Fitting a helical minibinder to TsaE

How does a small helical protein hold on to a surface that is partly oily and partly charged? Aromatic rings can be shielded from water, but any polar group buried along with them needs a new partner. That is the problem at this site on TsaE, a tRNA threonylcarbamoyladenosine biosynthesis protein from Sulfurovum. All the structures and effects on binding here come from computation, with no experiment behind them.

The target sequence, which may be one domain of the protein: MQTKITVSLQNISSVAKKLKELLPQNCIIFLNGTLASGKTTLTKAIVKEFGNLDSVTSPTFSLQNIYGNNIFHYDLYRVGFDEIMDLGLYEEFDKNGWHIVEWANPKLKTFLESAGYNTFNISINILDLNSREYILGA

The starting binder, 82 residues long: DDDDDDDDDEERFYERIVRIFERYRRGGINSPAEFLELAADFLELFREIVKSGNGRATRSLIRMAIAYFFLFARRFLRRLAQ

The target offers the rings of Phe81, Tyr90 and Phe111, the acids Asp82, Asp86 and Asp94, and a helix running through Lys107, Thr110, Ser114 and Ala115 into a loop at Gly116 and Tyr117. The binder meets these with its first and third helices. Each round edits the best design so far, called the parent, and every edit is to the binder.

Does Y68F leave the target bound more firmly than the starting design does? No, less firmly, the prediction says. The binder's Tyr68, on the third helix, lies against the target's Phe111, Ser114 and Ala115 and hydrogen-bonds to Ser114. With Phe there, the complex cannot be placed reliably. Only a hydroxyl has gone, so that group probably helps fix the ring in position. The parent stays.

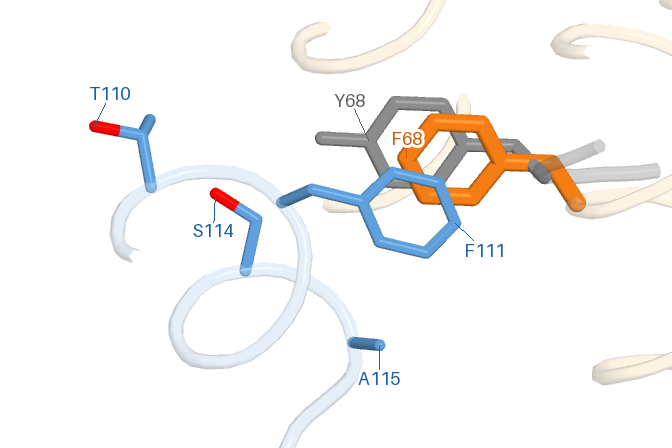
Y68F, with the old side chain in gray, the new one in orange, and the target's Thr110, Phe111, Ser114 and Ala115 in blue. Each close-up shows one of several predicted models, with close polar atoms joined by dashes; the description keeps to bonds found in a majority of the models.

Is S60Q positive, negative or null for affinity? Negative, most likely, going by the model. Ser60, early in the binder's third helix, hydrogen-bonds to the target's Asp82. Gln can also donate a hydrogen bond, yet this variant has no trustworthy pose. The longer side chain may fit poorly so close to the acid. Ser remains.

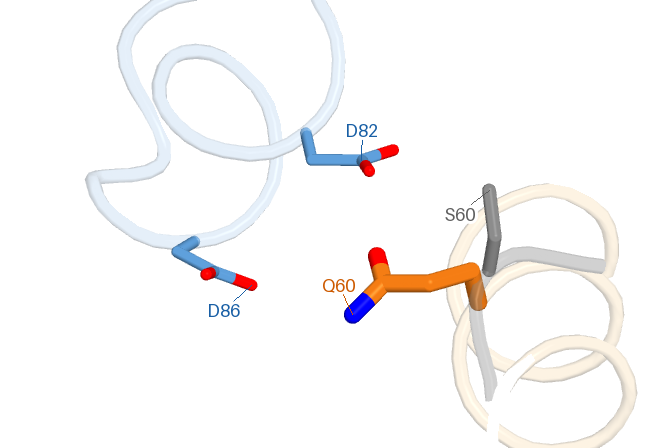
S60Q beside the target's Asp82 and Asp86.

Which word suits the binding of V18S, stronger or weaker? Stronger, as computed. Val18 on the binder's first helix rests on the target's Thr110, whereas Ser only grazes Ser114. Around it, the binder's Tyr14 reaches Ser114, Phe21 takes over from Arg25 at Gly116, and Tyr68 moves its hydrogen bond to the backbone of Phe111. Ser60 loses its bond to Asp82. The smaller residue seems to let the binder settle differently, and this becomes the parent.

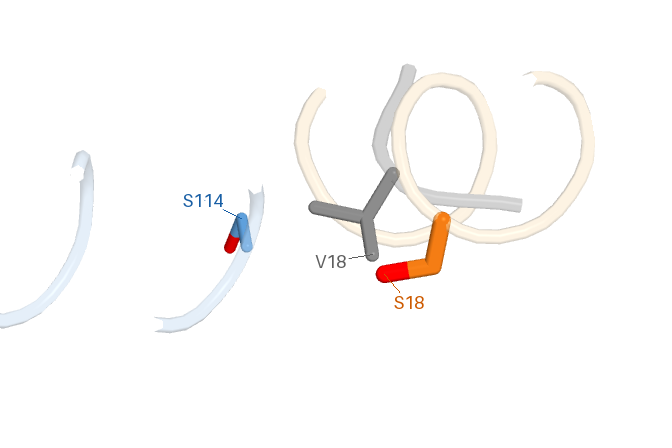
V18S near the target's Ser114, with the old binder laid onto the new pose.

Do Y14F and L71I together give a firmer hold than the parent has? Yes, a firmer one is predicted. On the first helix, Phe14 keeps Tyr's contacts with the target's Thr110 and Ser114 and adds Phe111. On the third, Ile71 keeps Leu's contact with Phe111 but leaves Tyr90, while the binder's Arg74 loses its salt bridge to the target's Glu91. A ring without a hydroxyl may suit the oily patch better, though the credit cannot be divided. Both edits carry forward.

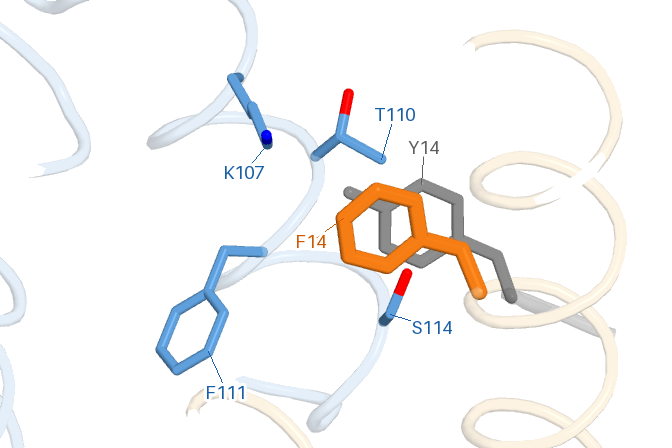
Y14F among the target's Lys107, Thr110, Phe111 and Ser114.

How should we rate Y68F on this parent: positive, negative or null? Negative for predicted affinity. This time we have a pose to inspect, and Phe68 covers the target's Phe111, Ser114 and Ala115. What it cannot supply is Tyr's hydrogen bond to the backbone of Phe111. Ring contact alone appears to fall short, so Tyr stays.

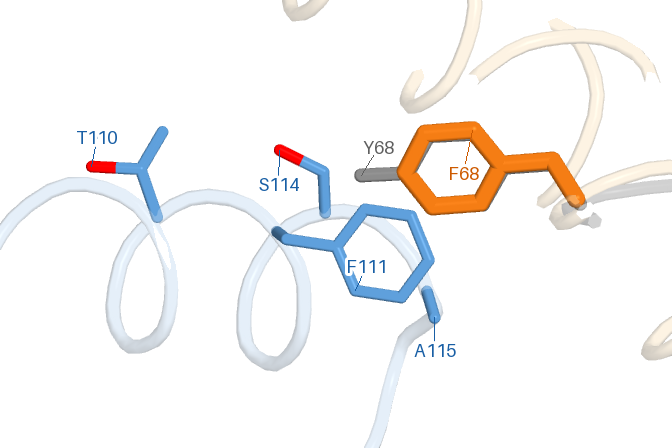
Y68F facing the target's Thr110, Phe111, Ser114 and Ala115.

Would you call R75Q stronger or weaker? Much weaker, in the model. Arg75, late in the binder's third helix, hydrogen-bonds to the backbone of the target's Ala115, and with Gln no dependable arrangement emerges. Carbonyls at the end of a helix often welcome a positive donor, and Gln is both shorter and neutral, which may explain the loss. The edit is dropped.

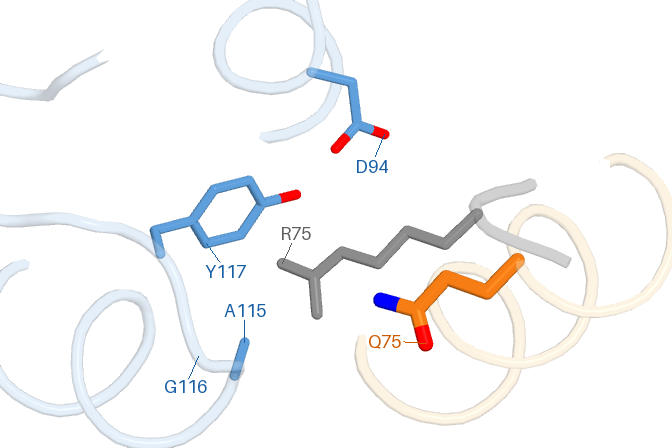
R75Q near the target's Asp94, Ala115, Gly116 and Tyr117.

Is the target held more firmly with M64L and R75N? No, it is expected to be held far less firmly. The binder's flexible Met64 fits among the target's Phe81, Lys107 and Phe111, while Arg75 bonds to the Ala115 backbone. The variant's placement is uncertain. Losing Arg75 could be enough by itself, so we learn little about branched Leu at 64. Neither edit is kept.

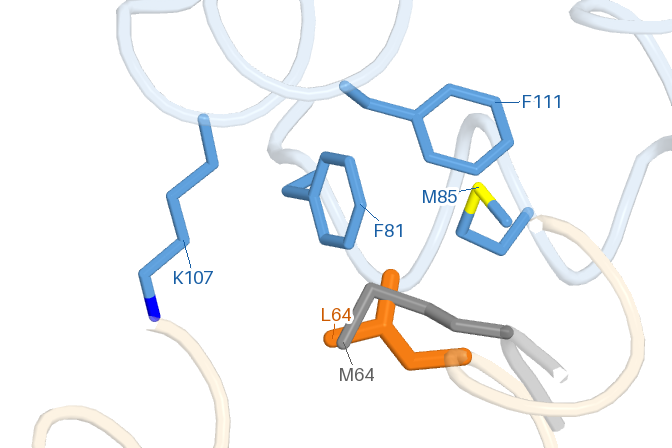
M64L among the target's Phe81, Met85, Lys107 and Phe111.

What about F14N with I71A: positive, negative or null? Strongly negative, by the calculation. The binder's Phe14 and Ile71 both touch the target's Phe111, from different helices, and Phe14 also covers Thr110 and Ser114. With a polar amide and a methyl in their places, the model finds no convincing complex. Too much nonpolar surface has probably gone, and the parent stands.

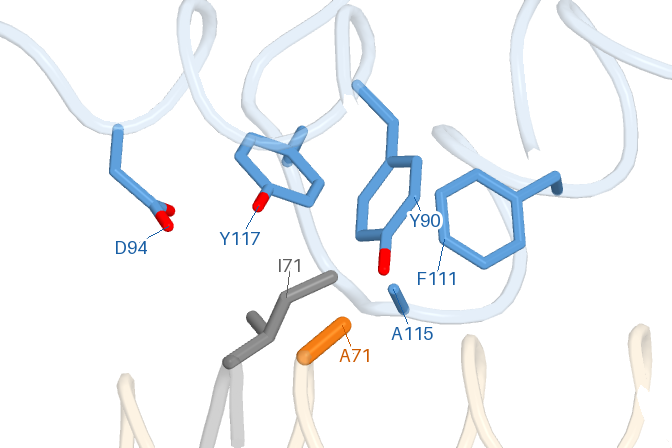
I71A with the target's Tyr90, Asp94, Phe111, Ala115 and Tyr117.

Is binding stronger or weaker with F14L? Far weaker, as predicted. Leu still touches the target's Thr110 but misses Phe111 and Ser114, and the binder's Phe21 leaves Gly116. Its Arg74 gains a bond to the Glu91 backbone and Arg78 a salt bridge to Asp94, without making up the loss. Being hydrophobic is apparently not enough at 14, where a broad ring reaches further. Phe stays.

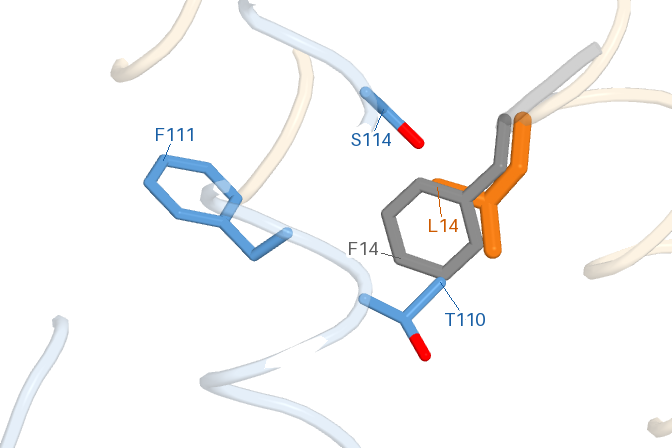
F14L against the target's Thr110, Phe111 and Ser114.

Do I17H and A67S make the grip firmer? No, the modelled grip is much looser. Ile17 on the binder's first helix leans on the target's Ser114, while His makes no lasting contact. On the third helix, Ser67 keeps Ala's place against Tyr90 and Phe111 and adds a hydrogen bond to Tyr90. Elsewhere, the binder's Phe21 leaves Ala115 and Gly116, though Arg25, Ile71 and Arg74 gain contacts. Either new polar group might cost more to bury than it repays. Both are discarded.

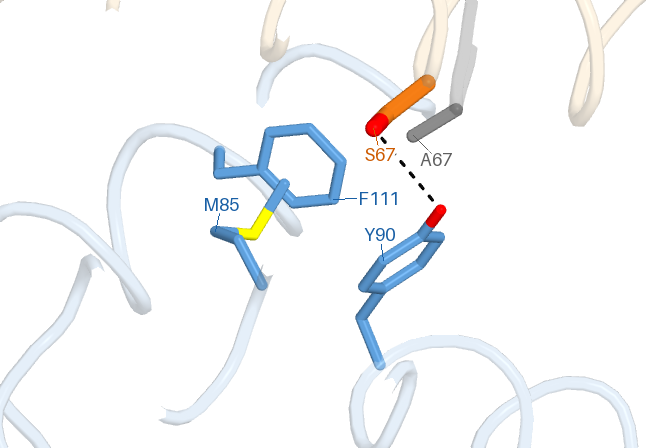
A67S beside the target's Met85, Tyr90 and Phe111.

Are E10Y and I17L, taken together, positive, negative or null? Very negative for computed affinity. The binder's Glu10 forms a salt bridge with the target's Lys107, which neutral Tyr cannot do, and Leu reshapes the side chain that meets Ser114. No reliable pose results. The lost charge pair is a plausible cause, but the edits are not separated, and neither survives.

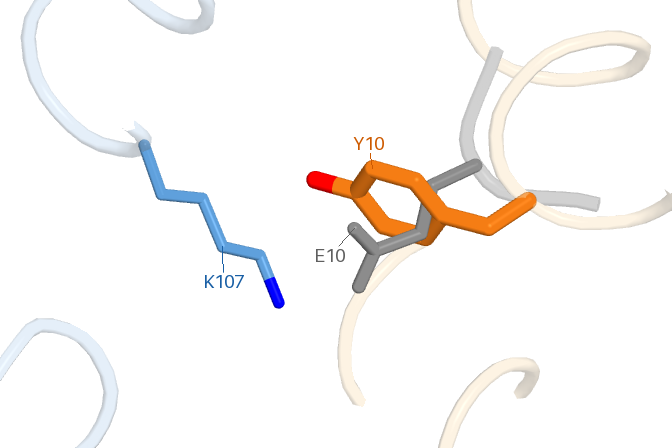
E10Y near the target's Lys107, with the variant laid onto the earlier design's pose.

Stronger or weaker for F14N alone? Much weaker, the model says. Where Phe spans the target's Thr110, Phe111 and Ser114, Asn touches nothing consistently. The binder's Met64 also loses Phe111, although Arg63 gains contact with Asp86. This edit is harmful even with Ile71 intact, which suggests that the ring supports the surrounding nonpolar cluster. The parent is unchanged.

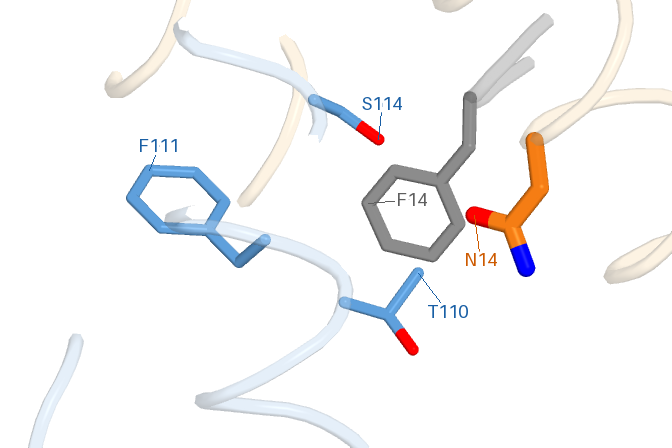
F14N opposite the target's Thr110, Phe111 and Ser114.

Does pairing F14Y with R78N bind the target more firmly? No, far less firmly in the prediction. Tyr14 keeps the target's Thr110 and Ser114 but loses Phe111. Position 78, near the binder's end, has no stable contact as either Arg or Asn. Suspicion therefore falls on the added hydroxyl, though an indirect effect of Asn78 cannot be excluded. The pair is set aside.

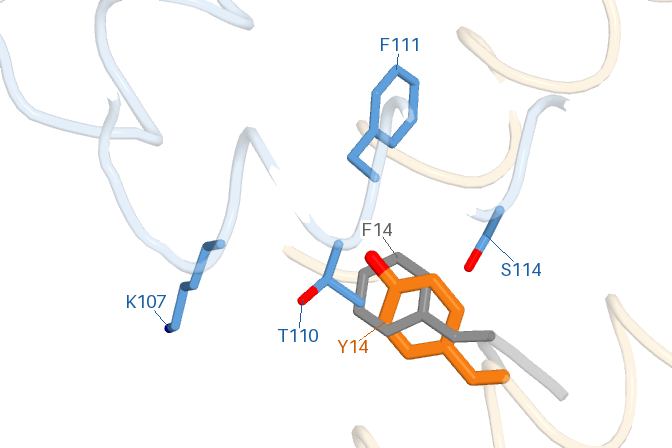
F14Y with the target's Lys107, Thr110, Phe111 and Ser114.

How would you rate Y68W with R75A? Heavily negative for predicted affinity. The binder's Tyr68 and Arg75 hydrogen-bond to the target's backbone at Phe111 and Ala115, respectively. Trp is bulkier and carries its donor elsewhere, and Ala has no side-chain donor at all. The model cannot dock this variant with any certainty, and either edit could be responsible. Neither goes forward.

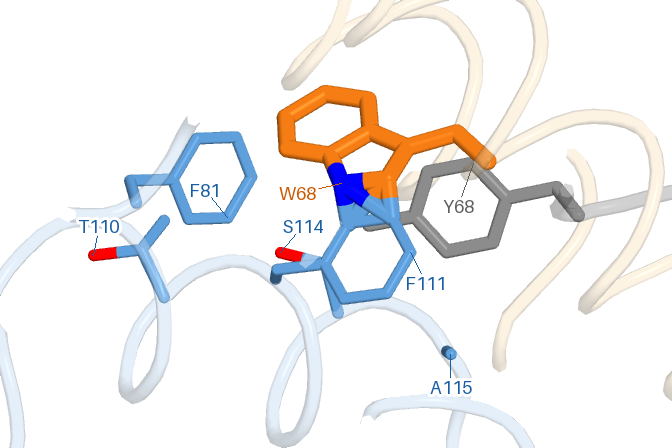
Y68W among the target's Phe81, Thr110, Phe111, Ser114 and Ala115.

Is the variant with F21A and F46E stronger or weaker? Stronger, according to the computation. Phe21 on the binder's first helix lies over the target's Ala115 and Gly116, whereas Ala sits against Ser114. The binder's Arg25 picks up Ala115 and Gly116, Phe14 reaches Phe81, and Ile17 leaves Ser114. Position 46, on the second helix, has no persistent target contact before or after. Less bulk at 21 may improve the fit, but that is not isolated. The pair enters the parent.

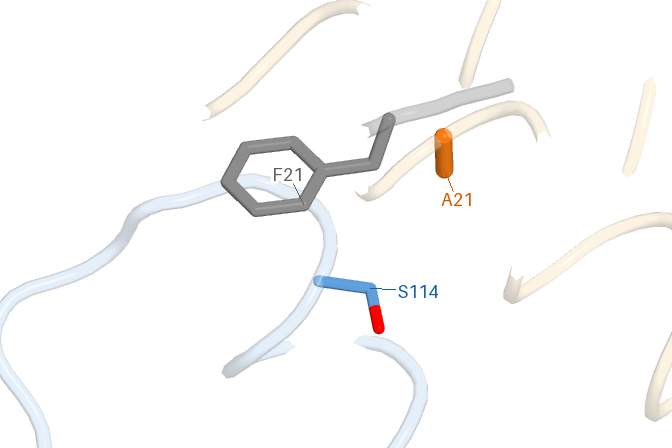
F21A near the target's Ser114, with the old binder laid onto the new pose.

Do E11D and F72W leave the target more firmly bound? No, the expected binding is far weaker. The binder's Glu11 only brushes the target's Lys107, while Asp makes a salt bridge with it. Trp72 touches Ala115 as Phe does, but neighbouring Ile71 loses its contact there. The larger ring may crowd this spot, although the contacts hardly explain so large a drop. The parent stays.

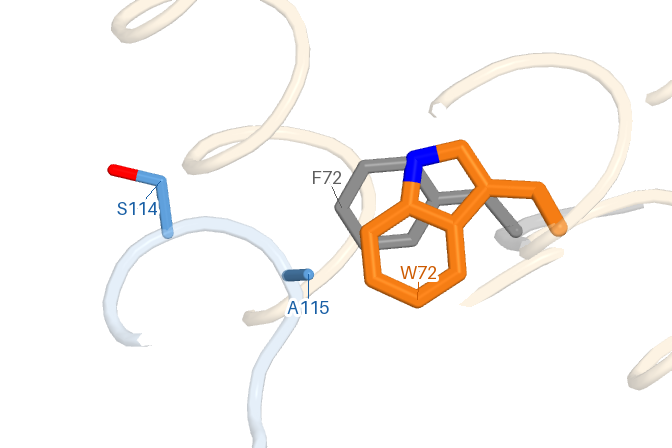
F72W beside the target's Ser114 and Ala115.

Positive, negative or null for R25A with A57K? Positive, most likely, on the model's evidence. The binder's Arg25 stretches across the target's Ser114, Ala115 and Gly116, while Ala touches only Ala115. The binder's Glu22 now makes a backbone-to-backbone hydrogen bond with Ser114, although Ile71 loses contact with Ala115. Position 57 on the third helix has no regular target contact as Ala or Lys. A short side chain at 25 may let the backbones approach, though Lys57 could contribute. Both edits are adopted.

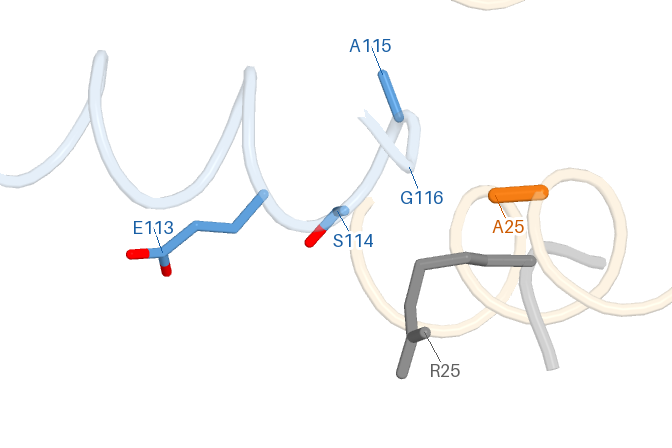
R25A near the target's Glu113, Ser114, Ala115 and Gly116.

Does E22R make binding stronger or weaker? Neither; the two are predicted to be about equal. Arg22, like Glu, lies against the target's Ser114 and keeps the hydrogen bonds to it, including the one between backbones. Reversing the charge changes so little that placement probably matters more here. The parent keeps Glu.

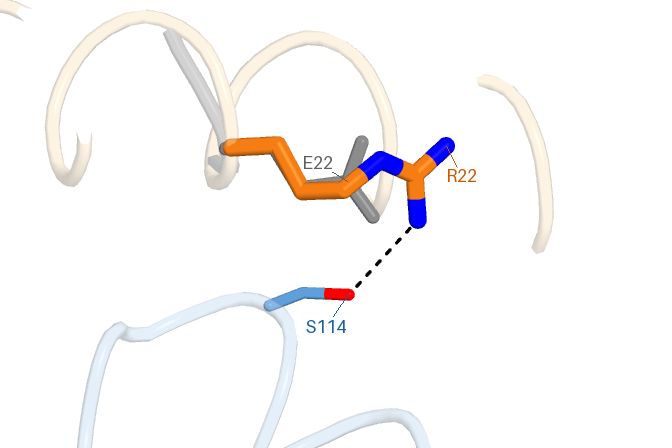
E22R beside the target's Ser114.

Does A25L hold the target more firmly than the parent? No, less firmly, as modelled. Leu adds the target's Gly116 to the contact with Ala115, but the backbone bond between the binder's Glu22 and the target's Ser114 disappears. That bond is also absent with Arg25, so bulk here seems to keep the chains apart. Ala stays.

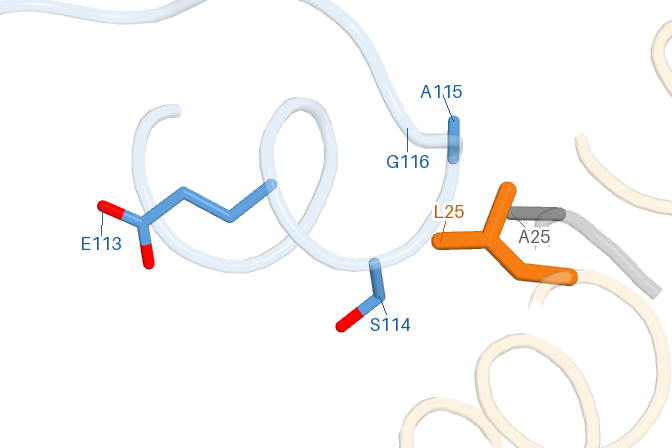
A25L near the target's Glu113, Ser114, Ala115 and Gly116.

The best design overall is the parent formed by R25A and A57K, which also carries Y14F, V18S, F21A, F46E and L71I. Its interface is modelled with confidence, and it is predicted to bind far better than the start.

Its sequence: DDDDDDDDDEERFFERISRIAERYARGGINSPAEFLELAADFLELEREIVKSGNGRKTRSLIRMAIAYFFIFARRFLRRLAQ

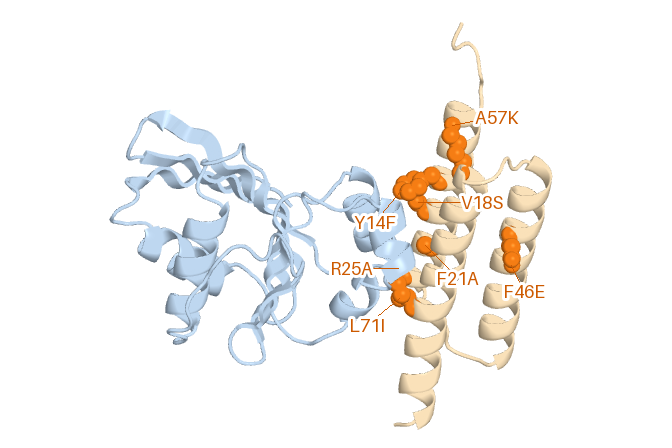
The whole final complex, with the target in pale blue, the binder in pale orange, and side chains that differ from the start as orange spheres.

So what does this target want? The predictions favor a nonpolar cluster over its Phe81, Tyr90, Thr110 and Phe111, supplied by the binder's Phe14, Met64, Ala67 and Ile71. The evidence is clearest at 14, where Phe does far better than Leu or Asn, and probably better than Tyr. The other three positions are only tested alongside other edits.

They also favor donors that reach the target's backbone: Tyr68 for Phe111 and Arg75 for Ala115. At the polar edges, the binder's short Ser60 meets Asp82, and its Arg63 and Glu10 pair with Asp86 and Lys107, though those salt bridges are not tested in isolation. Where the first helix passes the target's Ser114 and Ala115, small residues are preferred, with Ser at 18, Ala at 25 and probably Ala at 21, while 22 accepts either Glu or Arg.

The predictions argue against losing the ring at 14, the hydroxyl at 68 or the Arg at 75, and against adding bulk at 25 or 60. An extra contact is worth little here if it comes at the cost of the close fit around the target's Phe111, Ser114 and Ala115.